# Reshaping a nanobody against a Paenibacillus DNA-binding protein

A tryptophan, the first of two in a row on a helix, marked the site where a nanobody was modelled against a DNA-binding protein from Paenibacillus. Neighboring helices and loops supplied a mixture of nonpolar and charged side chains. Every structure and binding change described here came from computer prediction, with nothing measured at the bench.

Target sequence: MLSRNELPNNLTAKNIHDFTNIKLRTVYDLMNKSPERGGIPDVFKIGKPLYAPRESFLRWWDEQQEVGRLHKTS

Starting nanobody: QVQLQESGGGLVQAGGSLKLSCTASGLTDDNYTLGWFRQIARKKREFVASIFVLNDKTNYLDSVKGRFIISRDDAKNTLYLQMNSLKPEDTAVYYCAARRRVYSGGTYVVTDYWGQGTQVTVSS

A model of the two together, with the target as the first chain:
Amino acid sequence: MLSRNELPNNLTAKNIHDFTNIKLRTVYDLMNKSPERGGIPDVFKIGKPLYAPRESFLRWWDEQQEVGRLHKTS
Amino acid sequence: QVQLQESGGGLVQAGGSLKLSCTASGLTDDNYTLGWFRQIARKKREFVASIFVLNDKTNYLDSVKGRFIISRDDAKNTLYLQMNSLKPEDTAVYYCAARRRVYSGGTYVVTDYWGQGTQVTVSS
């Protein structure tokens, strides 16, 4: 379980899997899905690998955690 | 069109068990959290339990932890709440809920969906 302080400035799918415990295949799907359909925003590709900027990923992740905490925003 | 329908409520004696079900339809993305709330008479609706579908992380109201178990079956689009060691204080209308977050226009829009509720009555 990776801490927020251990995250690189640009995250690979494996970095996201290690941080979130979301299955790696699902992480790839989230990185290829538009943000409007629940995908991680601002994903980019230079050459082969996909990357998510740290701040875009953390904003997405924090919003997912607020969804997962149904009671907090009632 | 999202619809949630609860079932499994009823009358049970203290110490008994019930299993609630919630059938969900119209949830087309994996980007949501499912949960249970309850409304005790004359009180505000309160959180009971939730499960995050992307990693199956669960959360519970402290007073039900160890007694209630939330689970889901993706193949049936069904959410469950196993309620054990029931107490009269658990008497309430139980609601299934879904919370979905959609990125739109540079921001996140949160939408909550509610079922109609199922009555659980625990006699002393």

Numbering runs sequentially along each chain, without an antibody scheme. All substitutions were in the nanobody, and each round was compared with the working design, the best one up to that point.

## Round 1: phenylalanine 52 to threonine, tyrosine 103 to valine

Predicted affinity fell sharply. Phe52 in CDR2 had rested against the target's Trp61 and Gln64, and Tyr103 in CDR3 against its Pro35 and Pro41. Aromatic rings stack well on prolines, so valine may have been too small, although the variant could not be placed reliably.

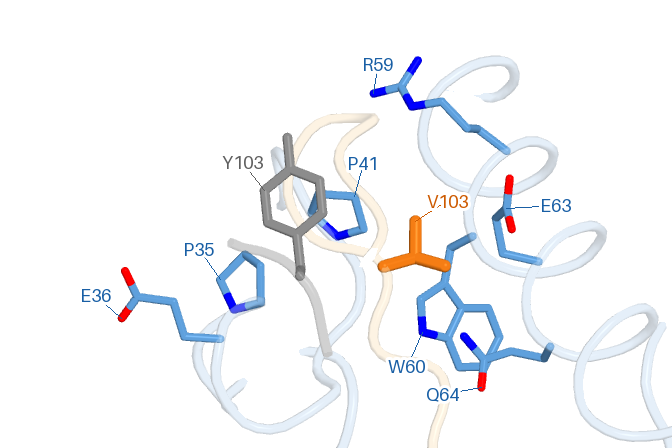
Tyrosine 103 to valine, overlaid on the earlier pose near target Pro35 and Pro41, with the old side chain gray, the new orange and target residues blue. These views use one predicted model apiece and draw its polar contacts as dashes; the description keeps to bonds found in a majority of the models.

## Round 2: threonine 33 to tyrosine, tyrosine 108 to arginine

The calculation disfavored this pair. Thr33 in CDR1 had touched the target's Val67, while Tyr108 in CDR3 lay across its Arg59, Trp60 and Glu63. Added bulk or the lost ring could have been responsible, but the new pose was too uncertain to tell.

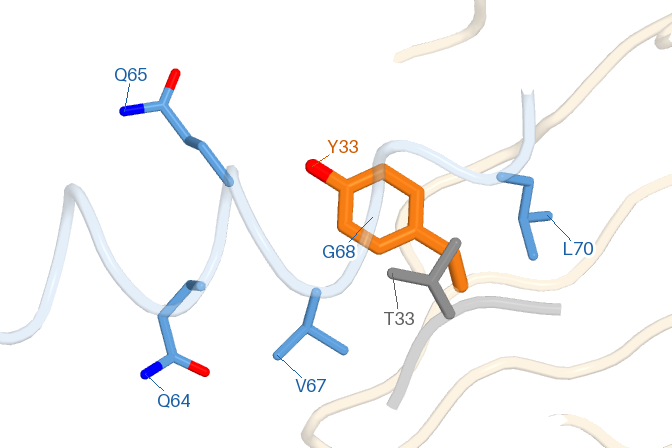
Threonine 33 to tyrosine near target Gln64 and Val67.

## Round 3: leucine 34 to isoleucine, asparagine 55 to glycine

These substitutions were predicted to impair binding. Leu34 in CDR1 had no stable target contact, whereas Asn55 in CDR2 hydrogen-bonded to the target's Thr20 backbone and touched its Ile22. No dependable pose emerged, but glycine lacks the amide that made that bond.

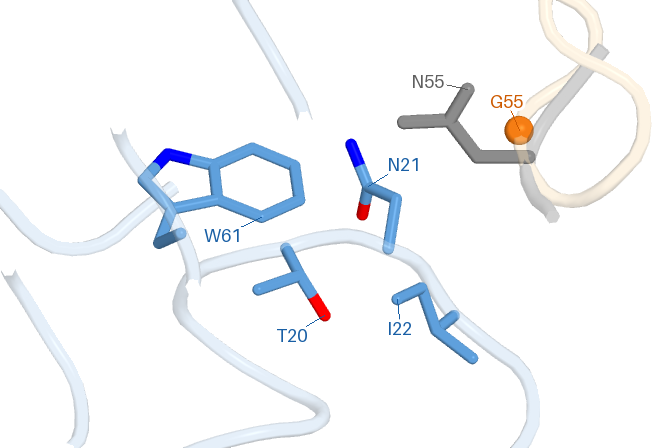
Asparagine 55 to glycine, overlaid on the earlier pose near target Thr20 and Ile22.

## Round 4: arginine 99 to phenylalanine, threonine 111 to serine

Predicted affinity rose markedly, and the variant became the working design. In CDR3, Arg99 had touched the target's Val67 and Leu70 and hydrogen-bonded to the Leu70 backbone. Phe99 kept only Val67, a nonpolar partner that plausibly suited an uncharged ring. Position 111 had no lasting contact before or after.

Nearby, the nanobody's Arg100 gained a hydrogen bond to the target's Arg37 backbone, and its Val102 reached target Gly38. Its Arg101 traded a bond to the target's Glu63 backbone for a backbone bond with Gln64. The benefit may therefore have involved the whole loop.

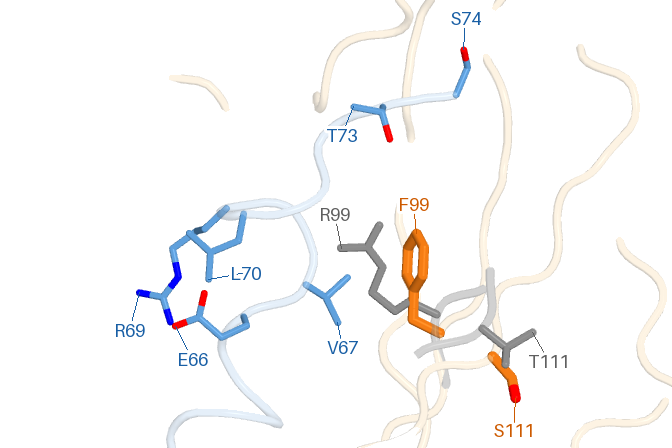
Arginine 99 to phenylalanine and threonine 111 to serine, with target Val67 and Leu70.

## Round 5: leucine 54 to phenylalanine, arginine 100 to tyrosine

The calculation strongly disfavored the variant and left its pose unresolved. Leu54 in CDR2 had nestled among the target's Ile22, Leu30 and Trp60, where a rigid ring may have fitted poorly. Replacing Arg100 also put its new bond to target Arg37 at risk.

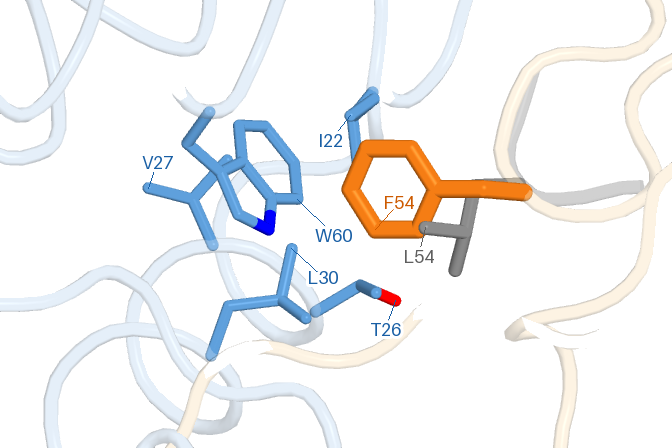
Leucine 54 to phenylalanine, overlaid on the earlier pose near target Ile22, Leu30 and Trp60.

## Round 6: valine 53 to leucine, aspartate 112 to glutamate

Binding was predicted to improve, and both substitutions were kept. Neither original residue had engaged the target consistently, nor did Leu53 in CDR2. Glu112 in CDR3 formed a salt bridge with the target's Lys72, probably because its longer side chain carried the charge within reach.

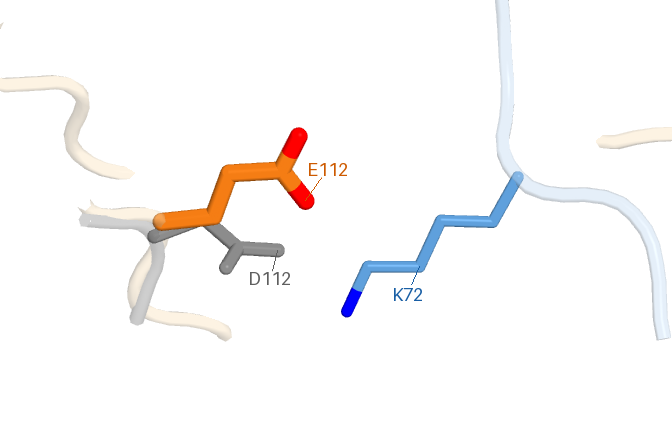
Aspartate 112 to glutamate with target Lys72.

## Round 7: asparagine 31 to glutamine, phenylalanine 99 to leucine

This time predicted affinity fell. In CDR1, Gln31 kept Asn31's hydrogen bond to the target's Gly38 backbone and added contacts with its Leu30 and Lys33. Leu99 touched target Leu70 instead of Val67. Meanwhile, target Lys33 lost its salt bridge with the nanobody's Asp29 and lay near its like-charged Arg100. Those costs may have outweighed the added contacts.

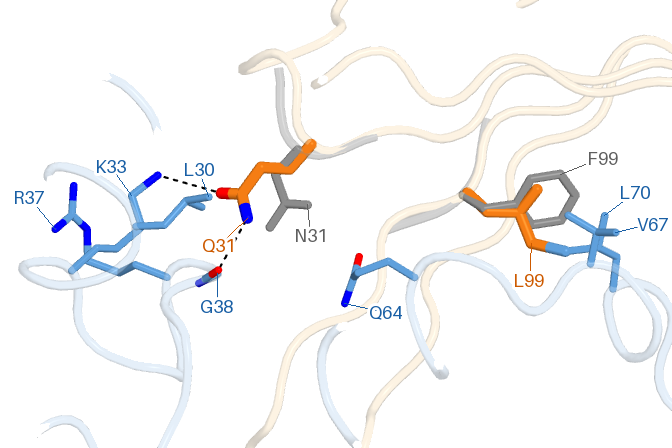
Asparagine 31 to glutamine and phenylalanine 99 to leucine, with target Lys33, Gly38, Val67 and Leu70.

## Round 8: threonine 33 to tyrosine, tyrosine 108 to arginine

On the updated working design, this pair was heavily disfavored by the calculation. Tyr33 extended beyond the target's Val67 to Gly68 and Gln64, hydrogen-bonding to the latter's backbone. Arg108 formed a salt bridge with target Glu63 but gave up Arg59 and Trp60. The nanobody shifted, gaining contacts elsewhere while its Asn31, Arg100 and Arg101 lost hydrogen bonds involving backbone. The new interactions apparently could not compensate.

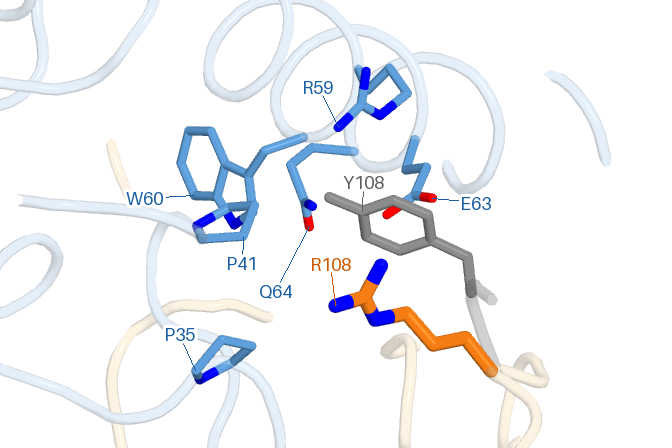
Tyrosine 108 to arginine near target Arg59, Trp60 and Glu63.

## Round 9: threonine 33 to valine, phenylalanine 52 to valine

The calculation favored this variant, which became the working design. Val33 met the target's Gln65 instead of Val67. Val52 gave up target Trp61 and only grazed Gln64 and Gln65.

Removing the ring may have let neighbors settle closer. The nanobody's Asn55 reached target Trp61, its framework Phe37 reached Val67, and its Leu54 gained Gln64 while losing Leu30. Phe52 was thus dispensable here, which pointed tentatively to Tyr103 as the costlier loss in round 1.

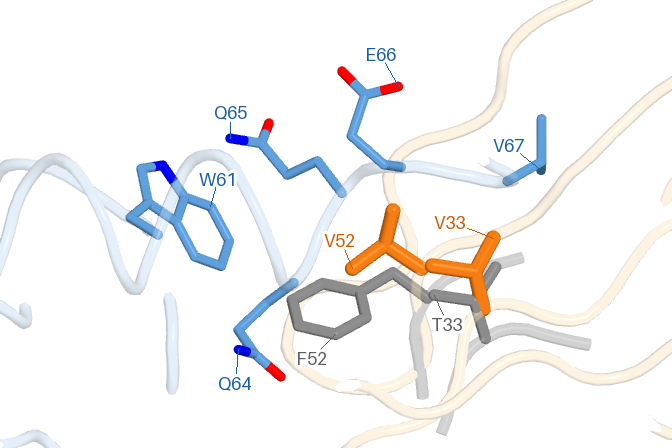
Threonine 33 to valine and phenylalanine 52 to valine, with target Trp61, Gln64 and Gln65.

## Round 10: leucine 54 to asparagine, arginine 101 to serine

Predicted affinity dropped steeply, with no trustworthy pose. Leu54 had fitted among the target's Ile22, Trp60, Trp61 and Gln64, a largely nonpolar setting ill suited to asparagine. Arg101 had formed a salt bridge with target Glu63 and a hydrogen bond to the Glu66 backbone, and serine lacked the charge and reach to match it.

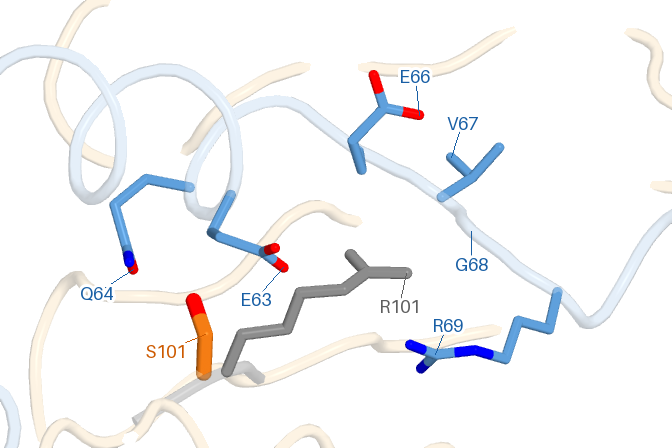
Arginine 101 to serine, overlaid on the earlier pose near target Glu63 and Glu66.

## Round 11: asparagine 31 to leucine, glutamate 112 to tryptophan

A severe loss of binding was predicted. Leucine could not reproduce Asn31's side-chain bond to the target's Gly38 backbone. Glu112 by now lay against target Leu70, where tryptophan may have been too bulky, though the model offered no firm placement.

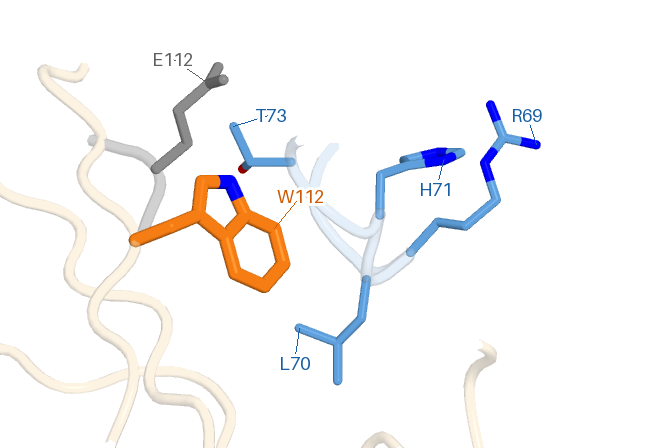
Glutamate 112 to tryptophan near target Arg69 and Leu70.

## Round 12: phenylalanine 99 to glycine, arginine 101 to lysine

These substitutions were strongly disfavored by the calculation, and the pose became uncertain. Glycine removed the ring that had covered the target's Val67. Lysine kept Arg101's charge but lacked its broad guanidinium group, which may have mattered beside target Glu63 and Glu66.

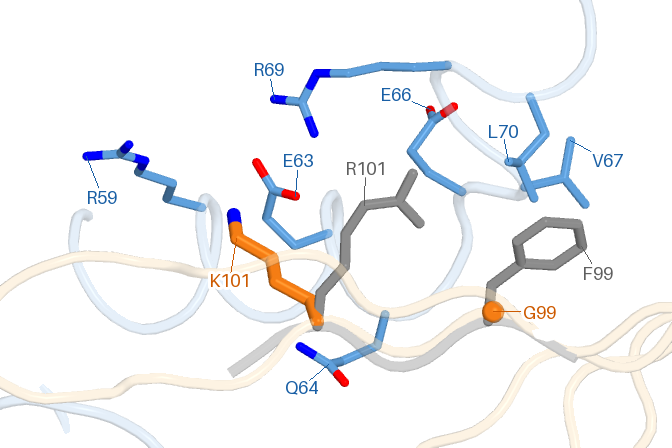
Arginine 101 to lysine and phenylalanine 99 to glycine, overlaid on the earlier pose near target Glu63, Glu66 and Val67.

## Round 13: aspartate 29 to asparagine, lysine 57 to arginine

Predicted affinity fell a long way. In CDR1, neutral Asn29 lost Asp29's salt bridge with the target's Lys33. In CDR2, Arg57 hydrogen-bonded to target Gln65, which Lys57 had only brushed. The nanobody also moved, separating its Tyr103 from target Pro41 and its Tyr108 from Arg59 and Trp60. The salt bridge may have helped hold its orientation.

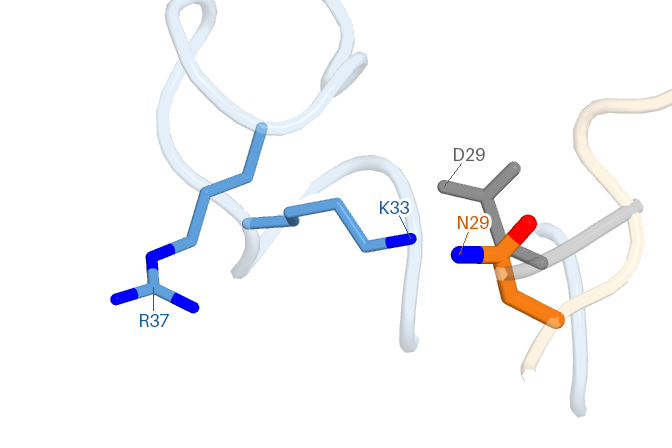
Aspartate 29 to asparagine near target Lys33 and Arg37.

## Round 14: asparagine 55 to tryptophan, tyrosine 108 to asparagine

The pair was predicted to impair binding badly and yielded no reliable arrangement. Tryptophan replaced the compact amide bonded to the target's Thr20 backbone, while Asn108 offered little surface for its Arg59, Trp60 and Glu63. Either could have explained the loss.

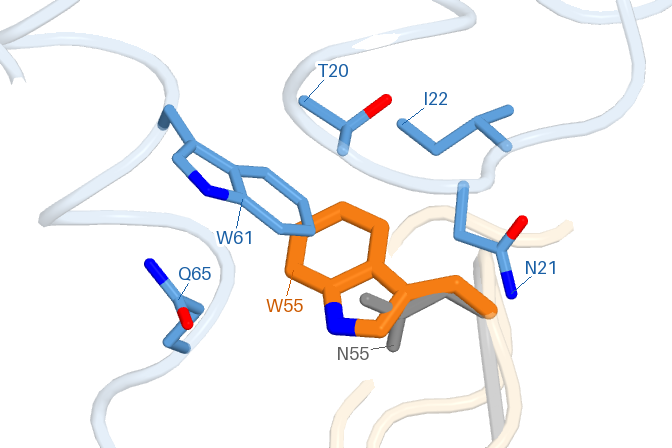
Asparagine 55 to tryptophan, overlaid on the earlier pose near target Thr20 and Trp61.

## Round 15: valine 33 to glycine, tyrosine 103 to glycine

A large fall in predicted affinity followed. The glycines removed the side chains that had met the target's Gln65 and its Pro35 and Pro41. Lost packing and looser loops were plausible causes, although the pose remained undetermined.

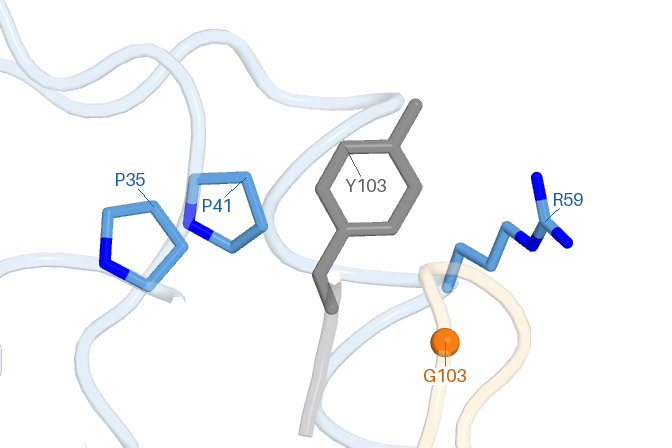
Tyrosine 103 to glycine, overlaid on the earlier pose near target Pro35 and Pro41.

## Round 16: leucine 54 to phenylalanine, tyrosine 108 to phenylalanine

The calculation disfavored these conservative-looking substitutions by a wide margin and gave no clear pose. As in round 5, phenylalanine may have crowded Leu54's niche beside the target's Ile22 and Trp60. Phe108 kept the ring that had faced target Arg59 and Glu63, but the cost of losing its hydroxyl could not be isolated.

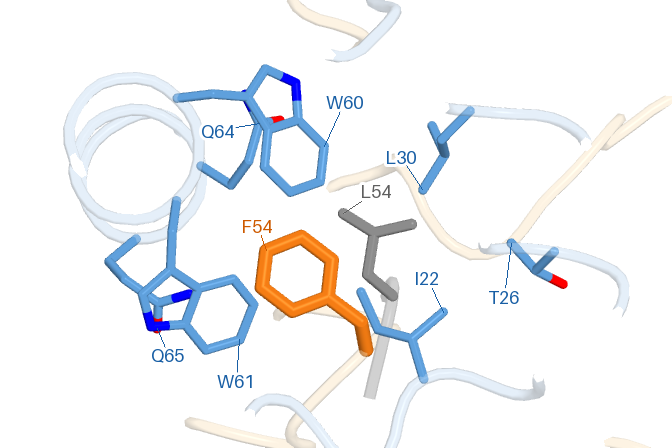
Leucine 54 to phenylalanine among target Ile22, Trp60 and Trp61.

## Round 17: valine 110 to tryptophan, glutamate 112 to tryptophan

Binding was predicted to weaken greatly. In CDR3, Val110 had only skimmed the target's Arg69, and Glu112 had leaned on its Leu70. The large rings may have crowded this edge, but no convincing pose was available to confirm it.

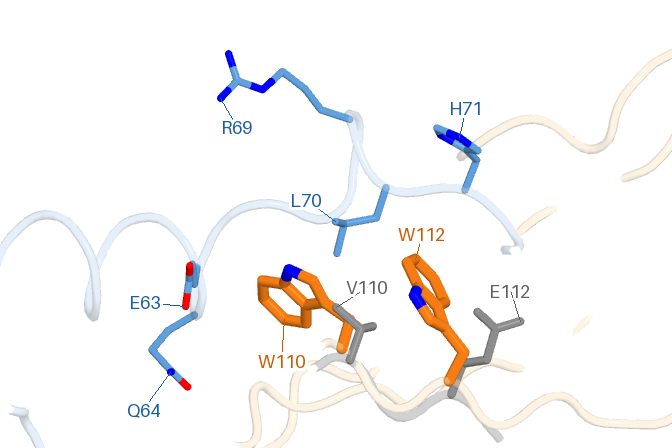
Valine 110 to tryptophan and glutamate 112 to tryptophan near target Arg69 and Leu70.

## What the predictions favored

The round 9 design was the best overall, with a confidently modelled interface and much higher predicted affinity than the start. It carried Val33, Val52, Leu53, Phe99, Ser111 and Glu112.

Final nanobody: QVQLQESGGGLVQAGGSLKLSCTASGLTDDNYVLGWFRQIARKKREFVASIVLLNDKTNYLDSVKGRFIISRDDAKNTLYLQMNSLKPEDTAVYYCAAFRRVYSGGTYVVSEYWGQGTQVTVSS

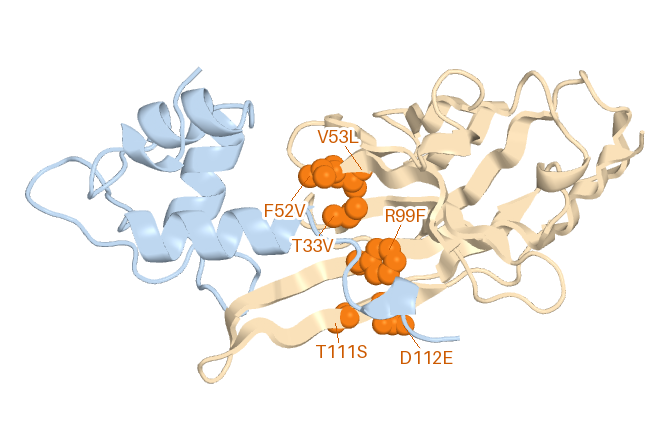
The final complex, with the target pale blue, the nanobody pale orange and side chains differing from the start as orange spheres.

Because substitutions came in pairs, preferences at single positions remained inferences. The predictions favored a medium-sized aliphatic side chain, Leu54, against the target's Ile22, Trp60 and Trp61, with compact valines at nanobody positions 33 and 52. They favored aromatic rings on nonpolar patches: Phe99 and framework Phe37 and Phe47 around target Val67, Tyr103 on target Pro35 and Pro41, and Tyr108 across target Arg59, Trp60 and Glu63.

The preferred polar anchors were Asp29 opposite target Lys33, Arg101 opposite target Glu63, and Asn31, Asn55 and Arg100 bonding to the target backbone at Gly38, Thr20 and Arg37, respectively. Glu112 ended against target Leu70, without its earlier salt bridge.

The calculation disfavored variants that stripped contact side chains to glycine, put larger rings at nanobody positions 33, 54, 55, 110 or 112, or gained new contacts at the expense of these anchors.